User: What surface does my minibinder cover on the CopG protein from Aliivibrio?

Target: MKNVKKIAFTSLMLISSSAFAATEVTSYKSPYCGCCTEWEQHMKDNGYDVKTEKHEDMSAIKKKLGVDPRLTSCHTAVIDGYVFEGHIPASDIKEFLADPRDYKGLAVPGMPMGSPGMEYGDKKDKYQVVAFKENGKLALFNTHN

Starting binder: YLSPRELEVFEKYEDDFIEIYESISKNGDYEPFYDKFKDVRENKGPEEAALFWDLFKRFLKAQ

Backbone model:
């Protein structure tokens, strides 16, 4: 009868671990954007599952997704219903998703040199990551370089 | 092989690409590339600036 408790304990050690699914990124880009593709690889390297949608005209996509016209870049991504405009570091996306509050998403306006996917030589721009709301309110989220 | 849009942008900046390539190859000087890229980004927007960036890198590899 003491061996039955050991067998029962061994059988209960079949605790299945939860499968981790990578967080999905839907990335909208022009077919011709190589730096967008490099940002997508940056996201993959940081554990995201990237799905790409290619569009010849990105302006309609940005308008549909509510990207503030002051903040536009070459590509737009959606993660968990939040909007991410441009070459945003994966570390900032992770921090934002942990506590989004009432913001719609993050943006890195333009294509700052040295941002993820914009690396060429040693040049690095100082740039800001901006959080934005549906109502057009902006907040500084982070600064790089 | 370039799409019509890629070809349009390449032809627009081909003289700049040659000048920038000469600066890099003769002097190791990347500043003309950075300066022109910033000008395109500021004045033509992100779509054309992305094409400028990518087409120059492809042009450079072909040299």
């Amino acid at each position: 009868m003491k061996n039955v408790k050991k067998i029962a304990f061994t059988s209960l050690m079949l605790i299945s671990s939860s499968a981790f699914a990578a967080t999905e990124v839907t990335s909208y880009k022009s077919p011709y954007c190589g730096c967008c593709t490099e940002w997508e690889q940056h996201m993959k390297d940081n554990g995201y599952d990237v799905k790409t949608e290619k569009h010849e005209d990105m302006s309609a996509i940005k308008k549909k997704l509510g990207v503030d016209p002051r903040l536009t870049s070459c590509h737009t991504a959606v993660i968990d219903g939040y909007v991410f405009e441009g070459h945003i570091p994966a570390s900032d996306i992770k921090e934002f998703l942990a506590d989004p509050r009432d913001y719609k998403g993050l943006a890195v306006p333009g294509m700052p040199m040295g941002s993820p996917g914009m690396e060429y030589g040693d040049k690095k721009d100082k740039y800001q990551v901006v959080a934005f709301k549906e109502n057009g309110k902006l907040a500084l989220f982070n600064t790089h370089n | 092989y370039l799409s019509p849009r890629e070809l349009e942008v390449f032809e627009k900046y081909e003289d700049d690409f040659i000048e920038i390539y000469e600066s890099i190859s003769k002097n190791g000087d990347y500043e003309p590339f950075y300066d022109k890229f910033k000008d395109v980004r500021e004045n033509k927007g992100p779509e054309e600036a992305a094409l400028f960036w990518d087409l120059f890198k492809r042009f450079l590899k072909a040299q």

Model: It covers a patch made largely of loops, including target Y32, G34 and C35, the S73 and C74 pair, and a stretch bearing M111, M113, M118 and Y120. All structures and outcomes here are computed, not measured.

User: Binder Y34 rests against target M113 and K123 and hydrogen-bonds to the Y120 backbone. Assume Y34->D is introduced. Is binding predicted to drop?

Model: Yes, it is predicted to drop sharply, and the mutant has no reliable bound structure. Aspartate is probably too short and polar to replace the ring and its hydrogen bond.

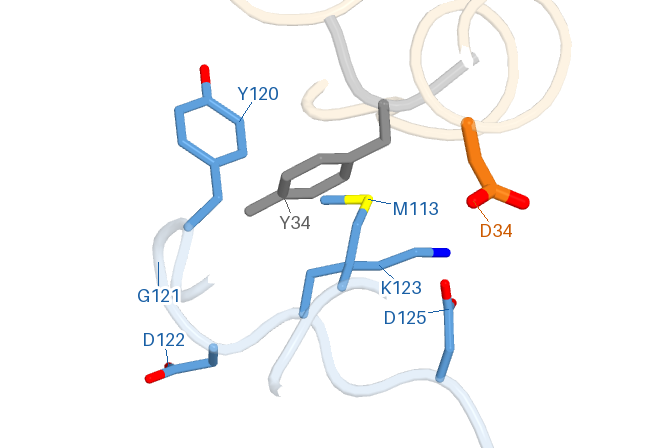
Y34->D near target M113, Y120 and K123, with the old side chain gray, the new one orange and target residues blue. These views use one predicted model apiece and draw its polar contacts as dashes; the text counts only contacts that most of the models share.

User: Binder W53 contacts target M113, M118 and Y120. Is my colleague right that W53->Y binds more poorly?

Model: No, predicted binding is comparable, so tryptophan stays. Tyrosine keeps those partners and adds target C35, suggesting that a smaller aromatic ring can do the job.

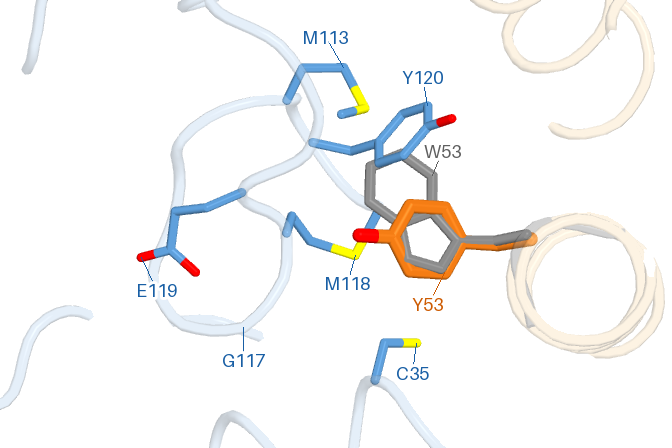
W53->Y among target C35, M113, M118 and Y120.

User: Binder P46 sits against target S73 and C74. I'm deciding whether to order P46->F. Does it bind better or worse?

Model: Worse; predicted binding drops. The mutant cannot be placed with confidence, so contacts offer no explanation.

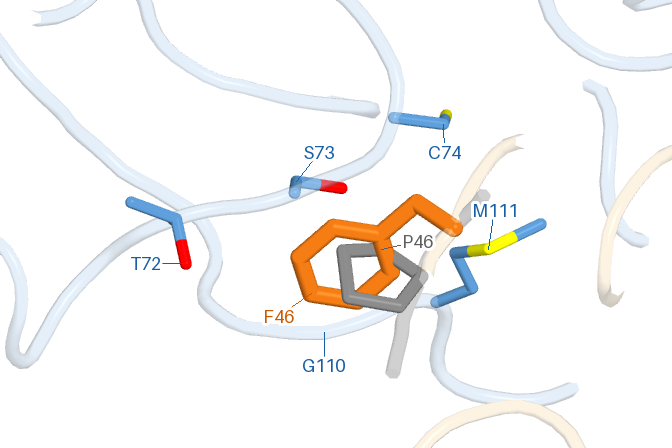
P46->F beside target S73 and C74.

User: Binder R41 touches target M111, hydrogen-bonds to its backbone and forms a salt bridge with target D125. Is R41->L stronger or weaker?

Model: Stronger, as modelled, and it becomes the best design so far. Leucine gives up both polar links and lies against target G110 and M111. Elsewhere, binder I24 reaches target Y120, and binder Y34 gains a hydrogen bond to the target K123 backbone. A compact nonpolar side chain seems to suit this methionine-rich surface.

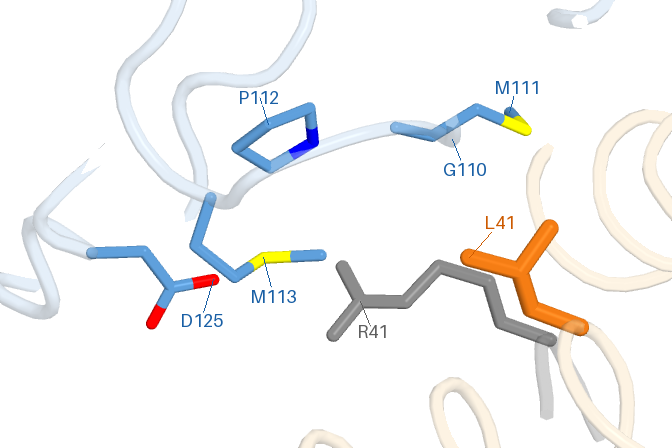
R41->L near target G110, M111 and D125.

User: Binder Y34 now bonds to the backbone of target Y120, D122 and K123. Quick sanity check on Y34->E: gain, loss, or wash?

Model: A large predicted loss, with no dependable binding arrangement. Glutamate's extra length over aspartate brings no rescue, which suggests that the site needs tyrosine's ring, its hydroxyl or both.

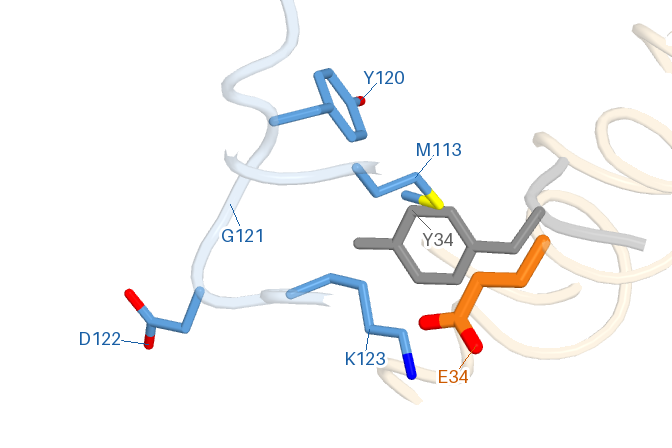
Y34->E near target M113, Y120, D122 and K123.

User: Binder K57 leans on target Y120. How does K57->Y change affinity?

Model: It is expected to lower it greatly. No trustworthy complex emerges, so the cause is unclear, though a rigid ring may not fit where flexible lysine does.

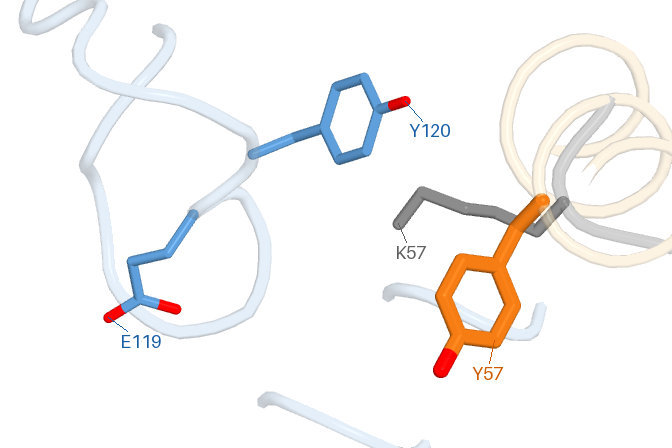
K57->Y beside target E119 and Y120.

User: Binder W53 now touches target C35, M113, M118, E119 and Y120. Suppose W53->V goes in. Is binding predicted to fall?

Model: Yes, the predicted fall is steep. Valine keeps only target Y120, which also loses contact with binder I24 and F56. The short, branched side chain probably leaves this space underfilled.

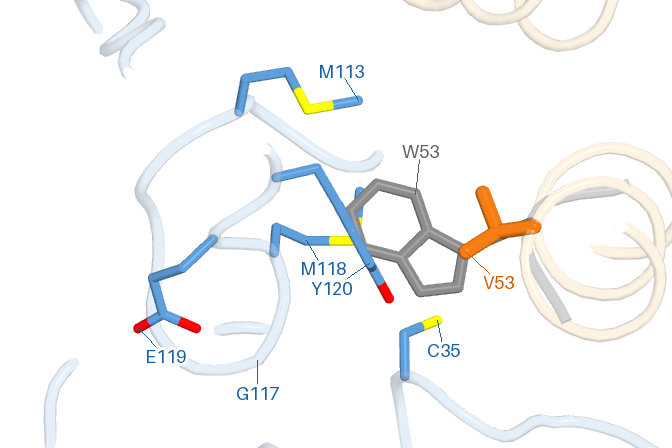
W53->V among target C35, M113, M118 and Y120.

User: Binder I24 also meets target Y120. My colleague thinks I24->L binds more poorly than the best design so far. Is that true?

Model: No, computed binding is about the same, and isoleucine stays. Leucine only grazes target Y120, so close contact from this position may contribute little.

Before weighing that change, though, the comparison runs through binder positions 54 and 50.

User: Binder D54 only brushes target Y32 and G34. Would D54->P be a better or worse binder to order?

Model: Far worse, by prediction. Proline settles against target G34, but binder W53 loses target C35. Proline lacks the backbone hydrogen that a helix relies on, so it may distort the binder's third helix.

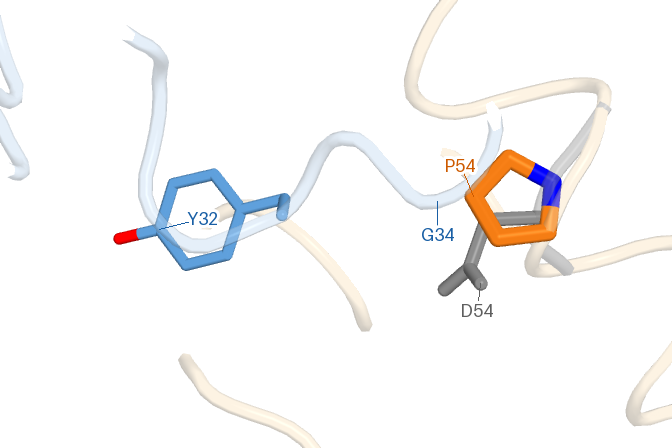
D54->P beside target Y32 and G34.

User: Binder A50 lies against target C33. Is A50->I stronger or weaker than the best design so far?

Model: Weaker, in the prediction. Isoleucine adds target C74 and M111, but binder P46, W53 and K57 lose target C74, E119 and Y120, respectively. The added bulk probably props the surfaces apart.

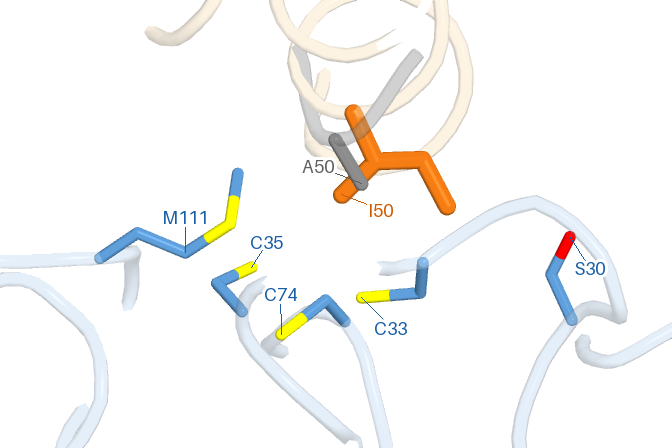
A50->I near target C33, C74 and M111.

User: Back to binder I24 and its contact with target Y120. Is I24->L a gain, loss, or wash at this point?

Model: A predicted wash, leaving R41->L as the only change carried forward. Leucine's touch on target Y120 is lighter, but its similar size and nonpolar character probably disturb little else.

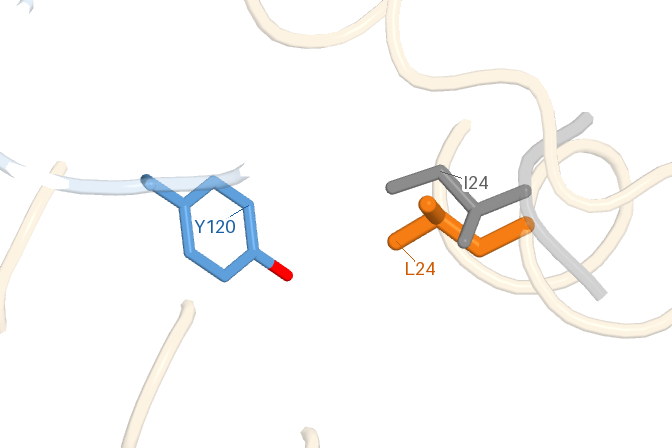
I24->L beside target Y120.

User: What does W53->R do to affinity, replacing the ring that meets target M113, M118 and Y120?

Model: It lowers predicted affinity greatly, and the mutant's placement is uncertain. Arginine has reach, but its charge is probably unwelcome against the methionines.

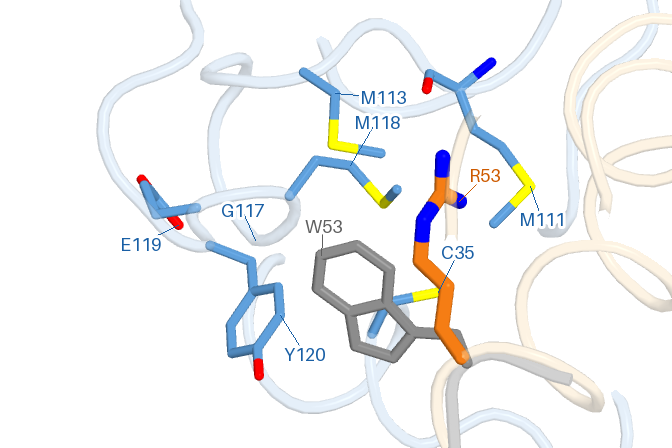
W53->R laid onto the earlier design's pose, near target M113, M118 and Y120.

User: Binder A49 makes glancing contact with target M111. With A49->E, is binding predicted to drop?

Model: Yes, it is predicted to drop a long way, with no credible docked structure. Glutamate may force both bulk and charge into a tight nonpolar spot.

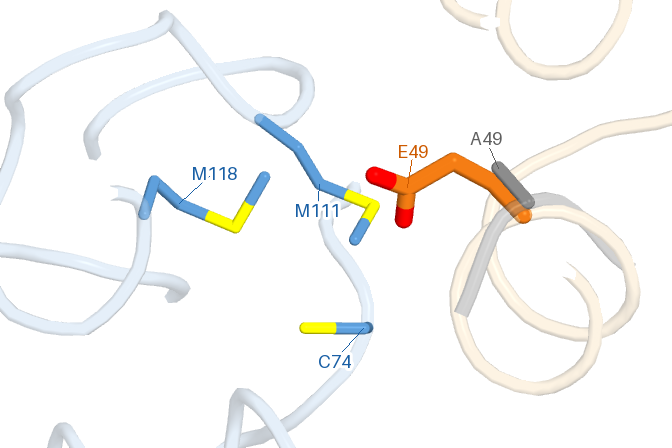
A49->E laid onto the earlier design's pose, near target C74, M111 and M118.

User: Binder W53 still spans target C35, M113, M118, E119 and Y120. My colleague expects W53->F to bind more poorly. Do you agree?

Model: No, it is predicted to bind more strongly, making R41->L/W53->F the best design so far. Phenylalanine touches just target M118 and Y120, and binder K57 loses target Y120, so the contacts don't explain the gain. A compact nonpolar ring may simply fit more comfortably.

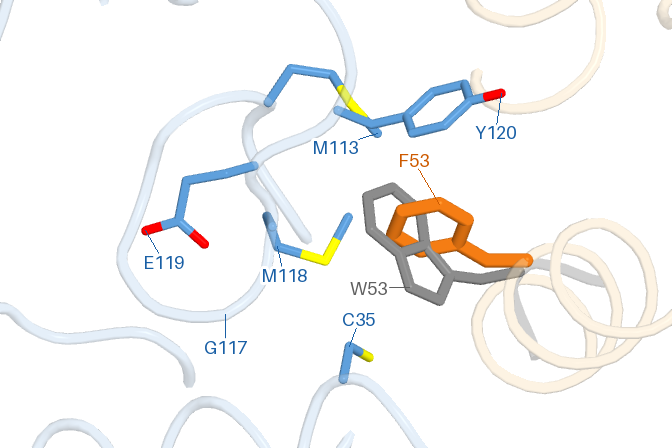
W53->F among target C35, M113, M118 and Y120.

User: With binder F53 against target M118 and Y120, I'm considering ordering F53->H. Better or worse?

Model: Much worse; predicted binding drops and no convincing complex forms. Histidine is smaller and more polar, so aromatic character alone appears insufficient.

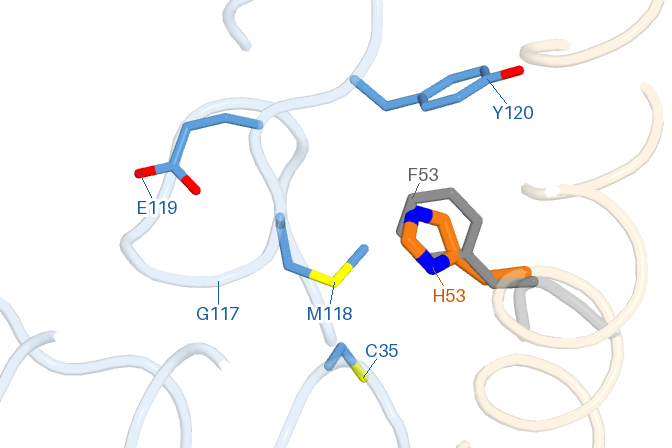
F53->H near target C35, M118 and Y120.

User: Binder A50 still contacts target C33. Is the A50->L mutant stronger or weaker?

Model: Far weaker, as computed, with no settled position on the target. Together with the isoleucine result, this suggests there is room only for a small side chain.

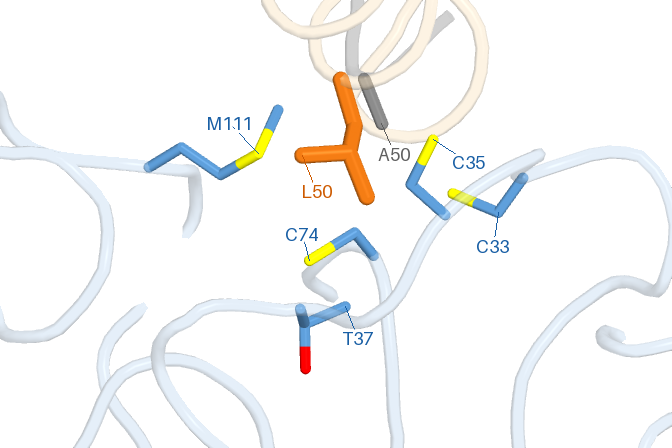
A50->L near target C33, C35, C74 and M111.

User: Binder P46 still meets target S73 and C74. Is P46->F on the best design so far a gain, loss, or wash?

Model: A predicted loss again. The ring keeps both partners and adds target T72, G110 and M111, but binder L41 loses target G110 and binder F33 loses target M113. Despite some gains elsewhere, it may displace useful packing, or proline may better suit the start of this helix.

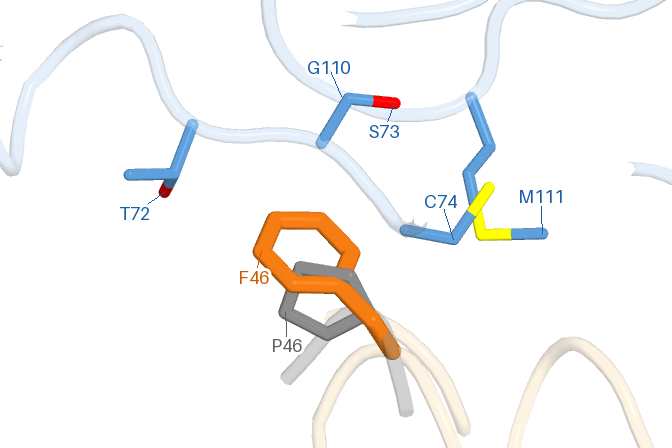
P46->F near target T72, S73, C74, G110 and M111.

User: Binder L51 rests on target Y32. How does L51->M affect affinity?

Model: It is expected to raise it, and the change is carried forward. Methionine keeps target Y32, while binder E47 now touches target M58 and hydrogen-bonds to its backbone. The flexible, unbranched side chain may let the helix sit more favorably.

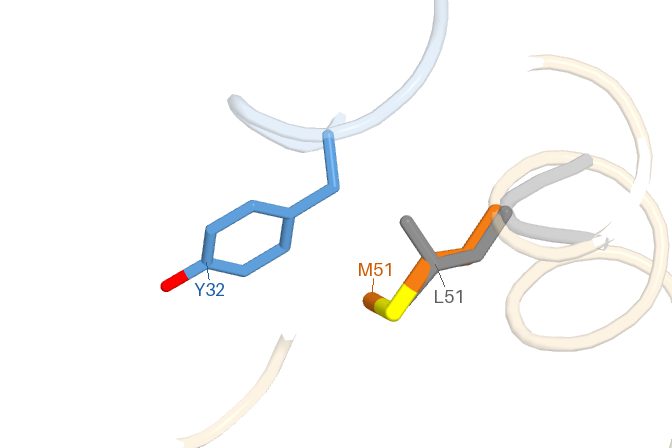
L51->M beside target Y32.

User: Assume M51->W replaces that methionine against target Y32. Is binding predicted to drop?

Model: Yes, the predicted drop is large. Tryptophan retains target Y32 and even hydrogen-bonds to target S30, so the contacts don't account for it. The ring may be too bulky.

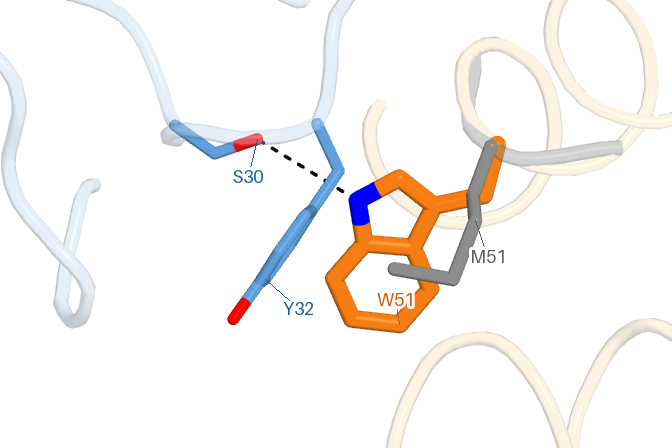
M51->W near target S30 and Y32.

User: Binder E6 also touches target Y32. Does E6->V bind more poorly, as my colleague thinks?

Model: Yes, predicted binding is much poorer. Valine keeps target Y32 and binder K57 gains a salt bridge with target E38, but binder E47 loses its hydrogen bond to target M58. That loss may contribute, though it hardly explains the size of the drop.

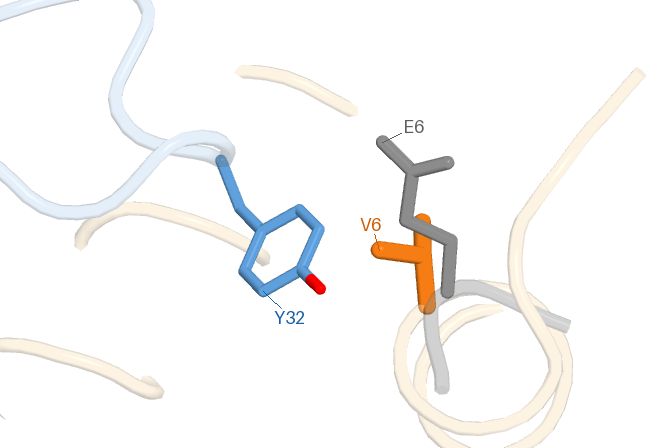
E6->V beside target Y32.

User: Which design comes out best, and what does this target want?

Model: R41->L/L51->M/W53->F, which is predicted to bind far better than the start, with a confidently modelled interface.

Final binder: YLSPRELEVFEKYEDDFIEIYESISKNGDYEPFYDKFKDVLENKGPEEAAMFFDLFKRFLKAQ

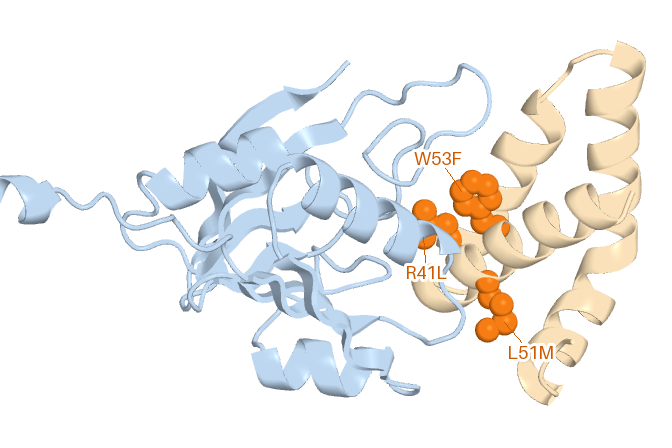
The final complex, with the target pale blue, the binder pale orange and side chains that differ from the start as orange spheres.

The predictions favor nonpolar packing over target M111, M113, M118 and Y120, supplied by binder F33, F37, L41 and F53, with binder Y34 hydrogen-bonding to the target backbone. At binder position 53, phenylalanine does best, tryptophan and tyrosine are tolerated, and valine, histidine and arginine fare badly. Against target Y32, they favor methionine at binder position 51 and glutamate over valine at 6.

They also favor keeping binder P46, A49 and A50 compact. In the binder, they disfavor acids at 34 or 49, proline at 54, tryptophan at 51 and tyrosine at 57. Extra contacts from a bulkier side chain do not by themselves improve predicted binding.